Client: The target is Glyoxalase-like domain-containing protein.

Target sequence: MTEKTAFTPTSLSPWLTLPNAAVAVTFYKEAFAAVETYRLETPEGLVVKLSVDGAEFWISGSADEEVSAAPNVTDGEPVRMILTVDDPDMLFAKALQAGAVEVFAVGEGHGWRLGRMIDPFGLHWEIGKPLL

Starting minibinder sequence: MSEAERLAEELERAFSERYGPPIASGDGSPSERERVLQFLLSRLARKVGGLSAEEVRRVLAPPSVEDAFRRLAREYPEAARRIIEYLR

Predicted starting complex, target first:
Amino acid sequence: MTEKTAFTPTSLSPWLTLPNAAVAVTFYKEAFAAVETYRLETPEGLVVKLSVDGAEFWISGSADEEVSAAPNVTDGEPVRMILTVDDPDMLFAKALQAGAVEVFAVGEGHGWRLGRMIDPFGLHWEIGKPLL
Amino acid sequence: MSEAERLAEELERAFSERYGPPIASGDGSPSERERVLQFLLSRLARKVGGLSAEEVRRVLAPPSVEDAFRRLAREYPEAARRIIEYLR
């Protein structure tokens, strides 16, 4: 007999904003055998999604492969956590009650129900689910 | 149409001409594409527009990049103009 699980499986995907994103992508592909599952390269920046055996995370930042102009970080927080859950409203409300600070409330747009908060330790979380 | 609304439309047009429209075609889920576009706009707002990280976070609040164009044009019109000029 098998038990059924929740409707939206829980997952966690870090988003890393790095000043030398192109170098980092090369490193993760070599070190972890990561594969690119998304790529957008523009003069203004690079965004790559990497997968290591199905575990996904994002890299964004400079497309410049030279590090001679030592980059000051950055276009915001270096790490934010993208937490996908079946009930983002309940989890977000509990986090606020526990001391998180709302960046923006849970709301709907572009196929998602999503909110963003900062935990008491300064880490950003996007908490949401895809809409069916 | 107000001056801010005209500026927002011009910003959205310039942004879309450079990076393509928000509608995904093989680029991932809509929410993933939205995050990519938010990254690009945040980089322009910081580096070209001169906004602080906190100001960018307020501008990029949900639900969309489209709303961010409107907030940027309304609250930081000189930054919006600099970004438009840069994208042209």
């Amino acid at each position: 007999m098998t038990e059924k699980t929740a409707f939206t499986p829980t997952s966690l995907s870090p988003w890393l904003t790095l000043p030398n994103a192109a170098v980092a992508v090369t490193f993760y592909k070599e070190a972890f055998a990561a594969v690119e599952t998304y790529r957008l390269e523009t003069p203004e920046g690079l965004v790559v999604k990497l997968s290591v055996d199905g575990a996904e995370f994002w890299i964004s930042g400079s497309a410049d492969e030279e590090v001679s102009a030592a980059p000051n970080v950055t276009d915001g927080e270096p790490v934010r956590m993208i937490l996908t859950v079946d009930d983002p409203d309940m989890l977000f409300a509990k986090a606020l009650q526990a001391g998180a600070v709302e960046v923006f409330a849970v709301g709907e747009g572009h196929g998602w129900r999503l909110g963003r908060m900062i935990d008491p330790f300064g880490l950003h979380w996007e908490i949401g689910k895809p809409l069916l | 149409m107000s001056e801010a609304e005209r500026l927002a439309e011009e910003l959205e047009r310039a942004f879309s001409e450079r990076y393509g429209p928000p509608i995904a075609s093989g680029d991932g889920s809509p929410s993933e594409r939205e995050r990519v576009l938010q990254f690009l706009l945040s980089r322009l707002a910081r580096k070209v527009g001169g906004l602080s990280a906190e100001e960018v976070r307020r501008v990029l609040a949900p639900p969309s990049v489209e709303d961010a164009f409107r907030r940027l044009a309304r609250e930081y019109p000189e930054a919006a103009r600099r970004i438009i000029e840069y994208l042209r």

Consultant: All structures and outcomes here are computed predictions, untested by experiment.

Client: How does A61V, in a binder loop, compare with the starting design?

Consultant: The start has no reliable pose, so Ala61 has no assignable contacts. The variant probably matches it. With Val61 the placement remains uncertain, and the start stays the running best.

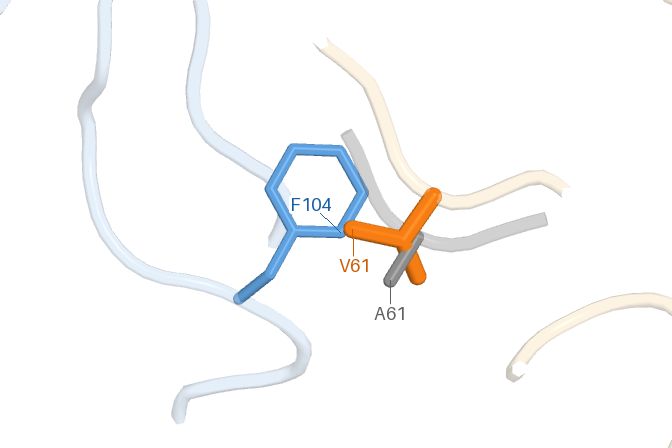
A61V near target Phe104, with the old side chain gray, the new one orange and target residues blue. Each close-up shows one of several predicted models, with close polar atoms joined by dashes; only those that persist from model to model count as bonds in the text.

Client: Can S31L, in binder helix 2, be regarded as beneficial?

Consultant: Ser31 likewise has no dependable contacts. Yes, the substitution is predicted to be beneficial, and it carries forward. The binder now takes a defined pose, with Leu31 against target Trp112. Leucine probably covers that aromatic surface better than a small, polar serine can.

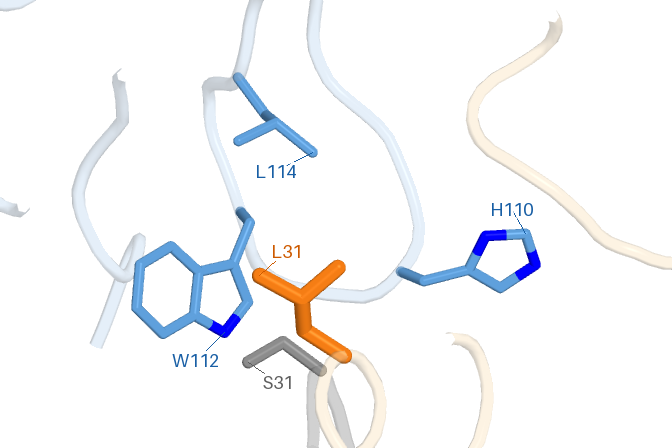
S31L with target His110, Trp112 and Leu114.

Client: Is R43P an upgrade? Binder Arg43, in helix 2, hydrogen-bonds to the backbone of target Glu44.

Consultant: No, it is a large predicted downgrade, so Arg43 stays. The binder loses its defined pose. Proline cannot donate that hydrogen bond and tends to disrupt helices, and either effect could contribute.

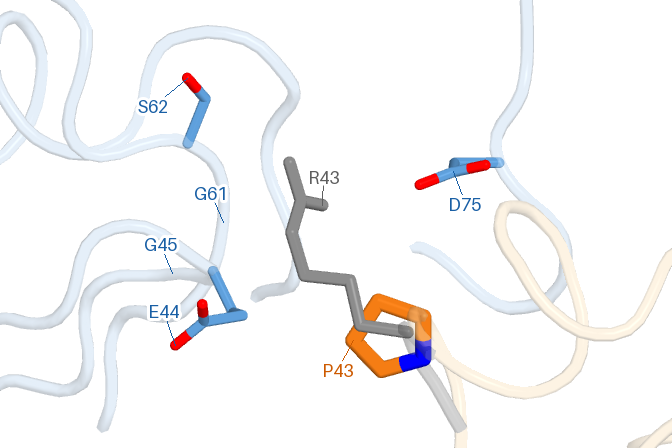
R43P laid onto the earlier design's pose, with target Glu44, Gly45, Gly61, Ser62 and Asp75.

Client: Would R35M+R43N be worth keeping? Both sit in binder helix 2, where Arg43 has that backbone bond, and Arg35 lies against target Trp15 and Ile82 and forms a salt bridge with Glu126.

Consultant: No, predicted binding declines sharply, and both arginines stay. No reliable pose emerges. Methionine lacks the charge for the salt bridge, and asparagine may be too short to reach the target backbone, but this trial cannot apportion the blame.

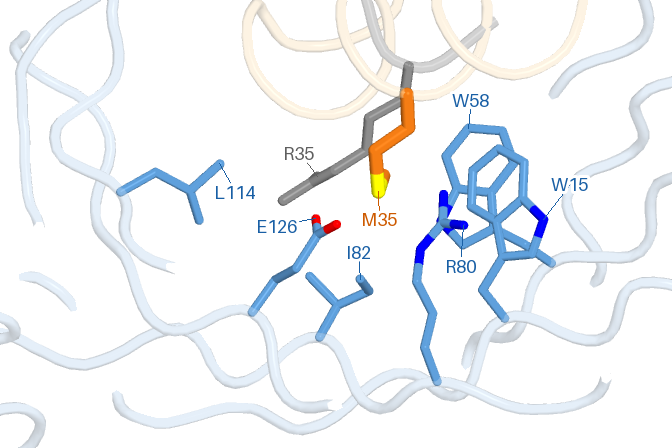
R35M with target Trp15, Trp58, Arg80, Ile82, Leu114 and Glu126.

Client: Gain, loss or no change from L60D? Binder Leu60, in helix 3, makes no consistent target contact.

Consultant: Essentially no change is predicted, so Leu60 remains. Asp60 makes a backbone hydrogen bond with target Arg116. An exposed bond competes with water, which may explain why it adds so little.

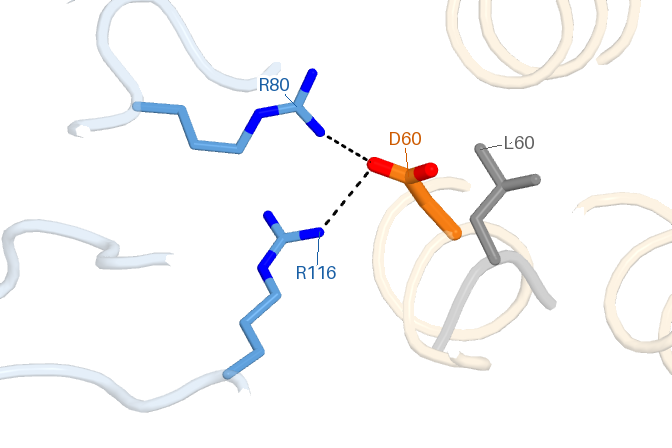
L60D with target Arg80 and Arg116.

Client: My colleague thinks R35V binds more poorly than the running best. Is that true?

Consultant: This changes only binder Arg35, the partner of target Trp15, Ile82 and Glu126. Yes, predicted binding is far poorer, and arginine stays. The variant cannot be placed reliably. Valine is short and neutral, so it presumably gives up both the salt bridge and the reach needed for packing.

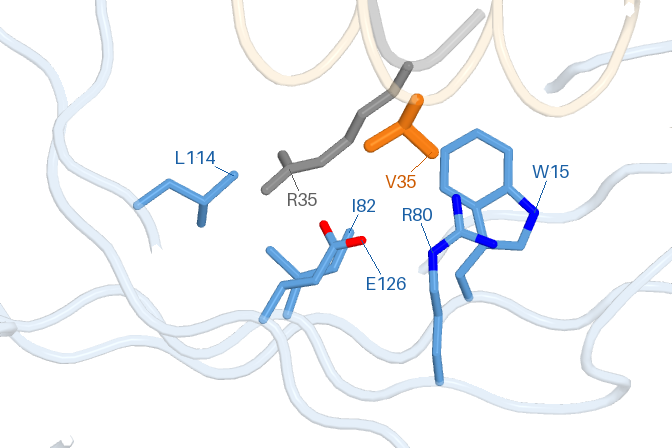
R35V with target Trp15, Arg80, Ile82, Leu114 and Glu126.

Client: How does I23A+R43K compare with the running best? Binder Ile23, in helix 1, rests on target Leu40, while binder Arg43 bonds to the backbone of target Glu44.

Consultant: It probably underperforms, and neither substitution is kept. The pose becomes uncertain. Alanine offers less hydrophobic surface, and lysine keeps the charge but not arginine's hydrogen-bonding geometry. Either could be responsible.

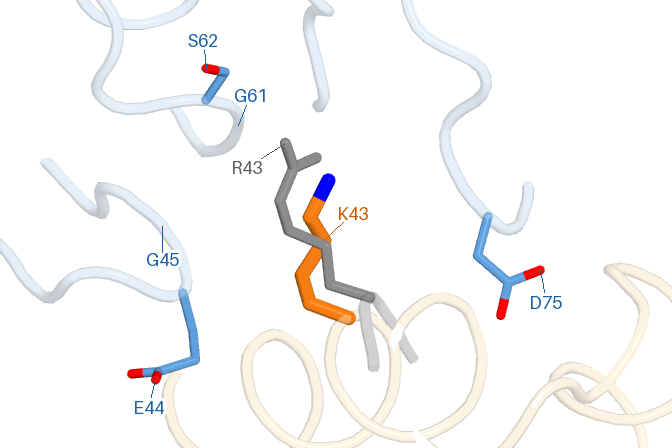
R43K with target Glu44, Gly45, Gly61, Ser62 and Asp75.

Client: Is L40I beneficial for engaging the target? The binder's Leu40, in helix 2, only grazes the target's Leu40 and Thr42.

Consultant: No, it is predicted to be detrimental and is dropped. Ile40 brushes target Thr42 and Glu44, while target Leu40 gains contact with binder Val36 and loses binder Pro22. Branching close to the backbone may shift how the two helices sit on the target.

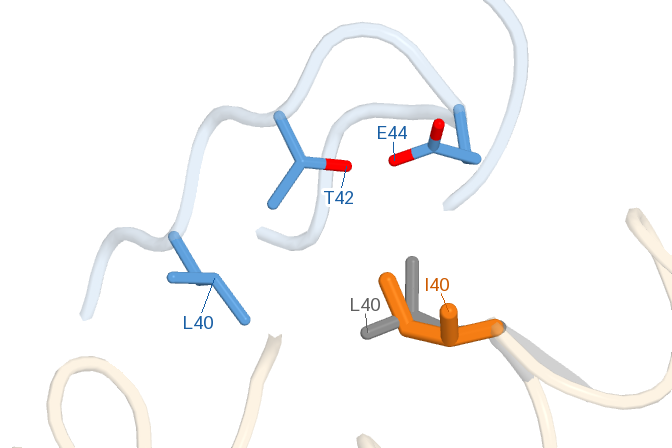
Binder L40I with target Leu40, Thr42 and Glu44.

Client: Is A61F an upgrade? In the running best, binder Ala61 lightly touches target Val103 and Phe104.

Consultant: No, a predicted downgrade, so alanine stays. Phe61 lies against target Glu77, Arg116 and His124. The ring may be covering polar groups that prefer water, so the added contact need not be favorable.

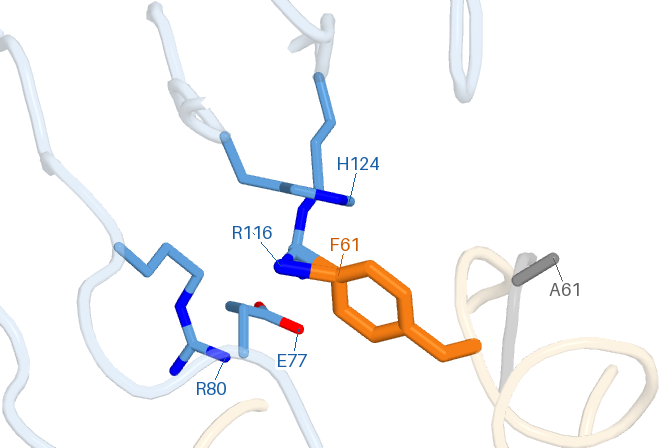
A61F, with the old binder laid onto the new pose, beside target Glu77, Arg80, Arg116 and His124.

Client: If R35H were adopted, would it be worth keeping?

Consultant: It replaces the binder arginine that meets target Trp15, Ile82 and Glu126. No, modelled binding declines, and Arg35 is retained. The variant has no trustworthy pose. Histidine is shorter and mostly uncharged at neutral pH, so it probably pairs poorly with the glutamate.

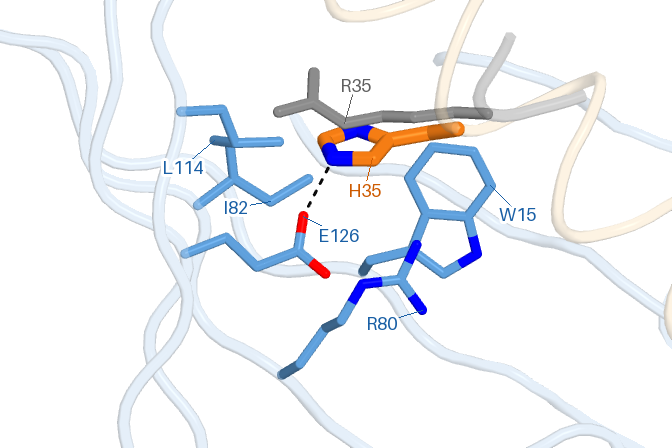
R35H with target Trp15, Arg80, Ile82, Leu114 and Glu126.

Client: Gain, loss or no change from G28L? Binder Gly28 sits in a loop without a stable target contact.

Consultant: A large predicted gain, making this the running best. Leu28 settles against target Tyr38, which loses its contact with binder Val36. Leucine probably gives the loop a hydrophobic anchor on that strand, and replacing glycine may also limit the loop's flexibility.

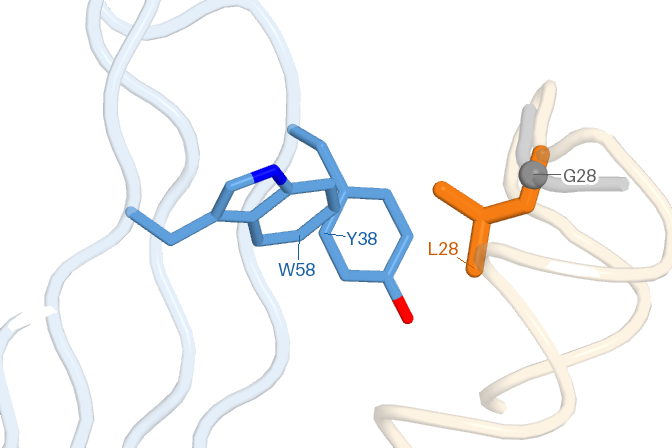
G28L with target Tyr38 and Trp58.

Client: With Leu28 in place, my colleague expects R35V to bind more poorly than the running best. Do you agree?

Consultant: Binder Arg35 still engages target Trp15, Ile82 and Glu126. Yes, computed binding is far weaker, so it stays. This time a pose survives, with Val35 touching only Trp15 of those three. Binder Val36 loses target Val47, while binder Pro30 gains target Gly111, and binder Leu31 gains target Gly128 and Lys129. These additions apparently cannot replace the salt bridge and lost packing.

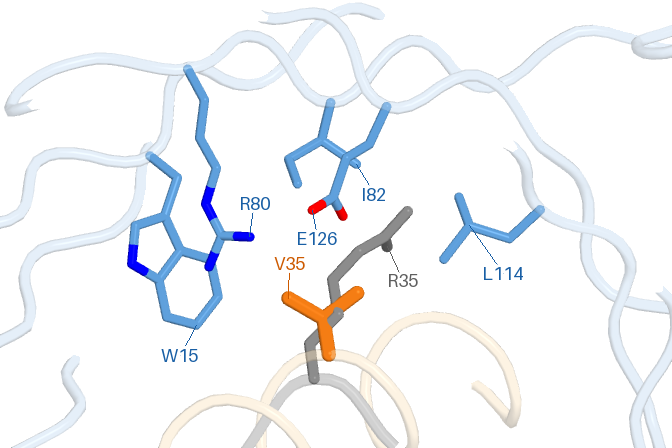
R35V with target Trp15, Arg80, Ile82, Leu114 and Glu126.

Client: How does P62V affect the binder? Its Pro62 is a loop residue with no persistent target contact.

Consultant: It probably outperforms the running best, and it carries forward. Val62 only skims target Phe104, but binder Gln38 gains a hydrogen bond to target Arg116. Binder Glu32 also comes near target Glu56, a potentially repulsive pairing. Removing proline may let the loop settle better, making the benefit largely indirect.

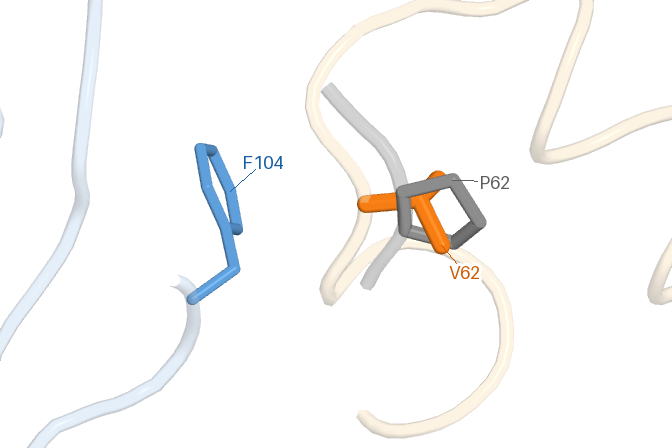
P62V with target Phe104.

Client: Can V36I be called beneficial? Binder Val36, in helix 2, sits against target Val47.

Consultant: No, it is predicted to be inconsequential, and valine remains. Ile36 reaches target Tyr38 and Trp58 as well as Val47, and binder Glu32 no longer crowds target Glu56. The contacts do not explain why this brings no advantage.

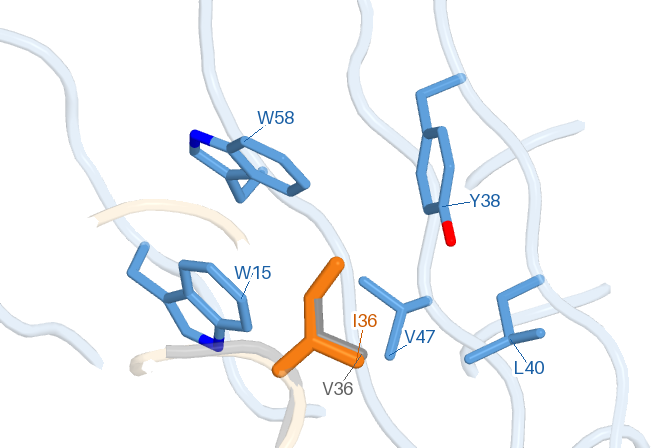
V36I with target Trp15, Tyr38, Leu40, Val47 and Trp58.

Client: Is Q38R an upgrade? Binder Gln38, in helix 2, hydrogen-bonds to target Arg116.

Consultant: No, more of a predicted sidegrade, so glutamine stays. Arg38 gives up that bond and leans on target Phe104. The two interactions may be worth about the same.

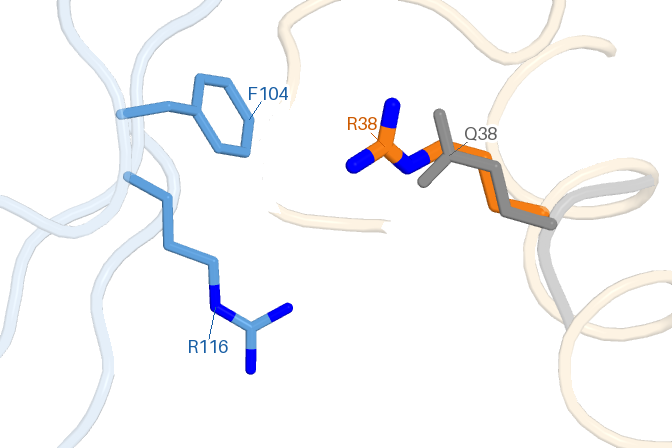
Q38R with target Phe104 and Arg116.

Client: Would E34N+L37R be worth adopting? In binder helix 2, Glu34 lies on target Trp112, and Leu37 has no regular target partner.

Consultant: Yes, predicted binding improves, and both carry forward. Asn34 still meets Trp112, and Arg37 finds no steady partner. Elsewhere, binder Pro63 gains packing with target Gly107 and a backbone hydrogen bond with Trp112, binder Glu66 meets target His110, and binder Ile23 eases off target Leu40. The pair may help the binder settle toward the target's Gly107 to His110 loop, but neither substitution can be credited alone.

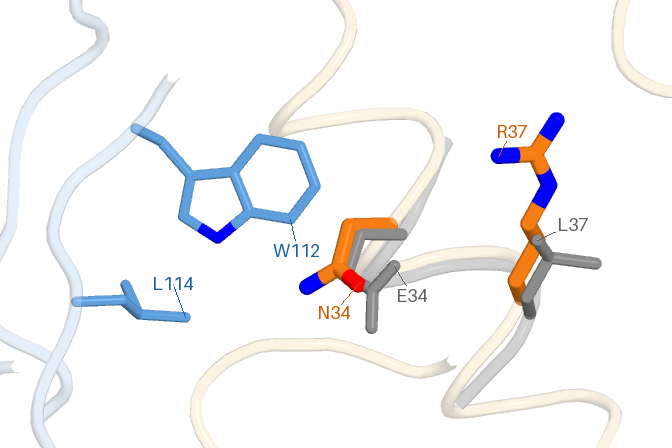
E34N+L37R with target Trp112 and Leu114.

Client: Gain, loss or no change from L28H? Binder Leu28 rests on target Tyr38.

Consultant: A predicted loss, so leucine stays. His28 still contacts the tyrosine. Binder Ile23 and Val36 regain packing on target Leu40 and Tyr38 respectively, but binder Arg46 loses its salt bridge to target Asp75. The more polar histidine probably makes a poorer anchor and lets the binder shift.

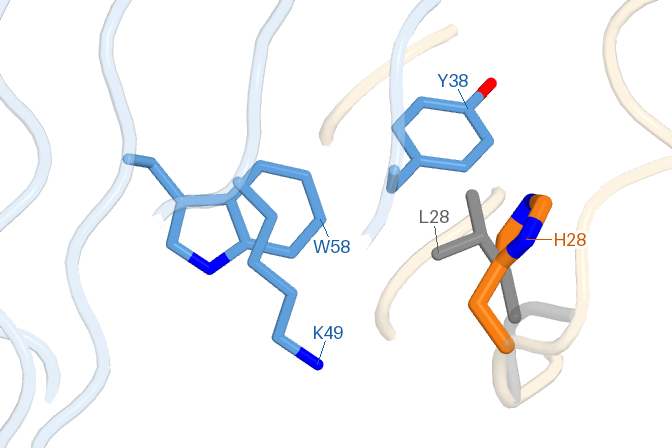
L28H with target Tyr38, Lys49 and Trp58.

Client: My colleague suspects I23V binds more poorly than the running best, where binder Ile23 just brushes target Tyr38 and Leu40. What is your opinion?

Consultant: Predicted binding is comparable, and isoleucine is retained. Val23 makes the same glancing contacts, so the extra carbon probably contributes little in this pose.

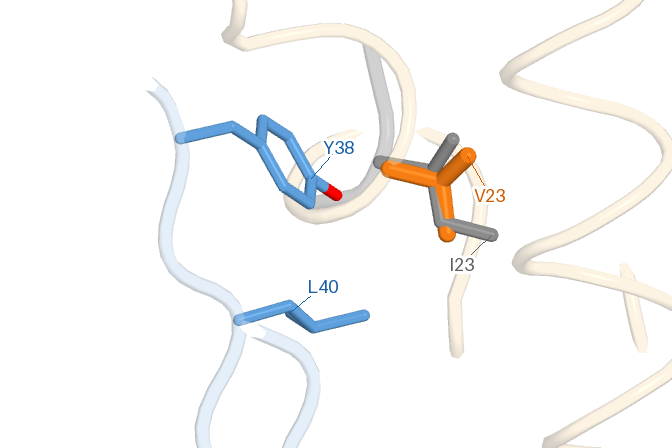
I23V with target Tyr38 and Leu40.

Client: Which design ranks best overall?

Consultant: The one carrying G28L+S31L+E34N+L37R+P62V. It ranks far above the start and has a confidently predicted interface.

Its sequence: MSEAERLAEELERAFSERYGPPIASGDLSPLERNRVRQFLLSRLARKVGGLSAEEVRRVLAVPSVEDAFRRLAREYPEAARRIIEYLR

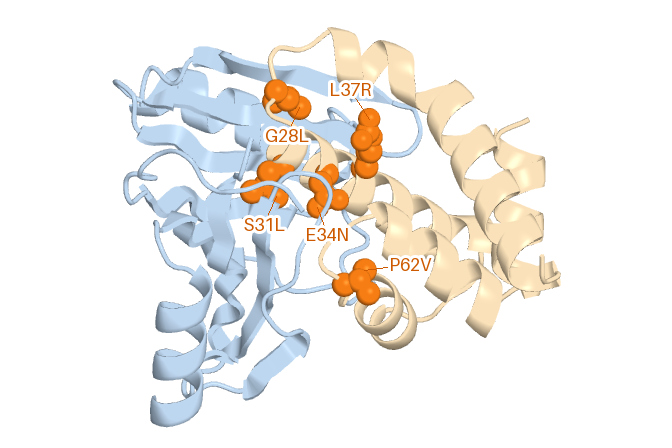
The final complex, with the target pale blue, the binder pale orange and side chains that differ from the start as orange spheres.

Client: What does this target want from a binder?

Consultant: The predictions favor a helix laid across the target's strands, with leucines on two aromatic sites: binder Leu31 on target Trp112 and Leu114, and binder Leu28, in the preceding loop, on target Tyr38. They favor a long, positive arginine at binder position 35, spanning target Trp15 and Ile82 to pair with Glu126. Binder Arg43, bonded to the backbone of target Glu44, also looks worth keeping, though only proline tests it alone. Valine is preferred to proline at binder position 62, and Asn34 and Arg37 are favored as a pair.

Other modelled contacts are not tested directly. Binder Phe39 covers target Gly45, Val47, Ser60 and Gly61. Binder Glu32 and Arg46 form salt bridges with target Lys49 and Asp75 respectively, and binder Arg18, Tyr19 and Tyr86 surround target Glu44.

On the binder, the predictions argue against shorter, neutral residues at 35, proline at 43, histidine or glycine at 28, isoleucine at 40 and phenylalanine at 61. The single substitutions tried at 23, 36, 38 and 60 make little difference, even where they add contacts.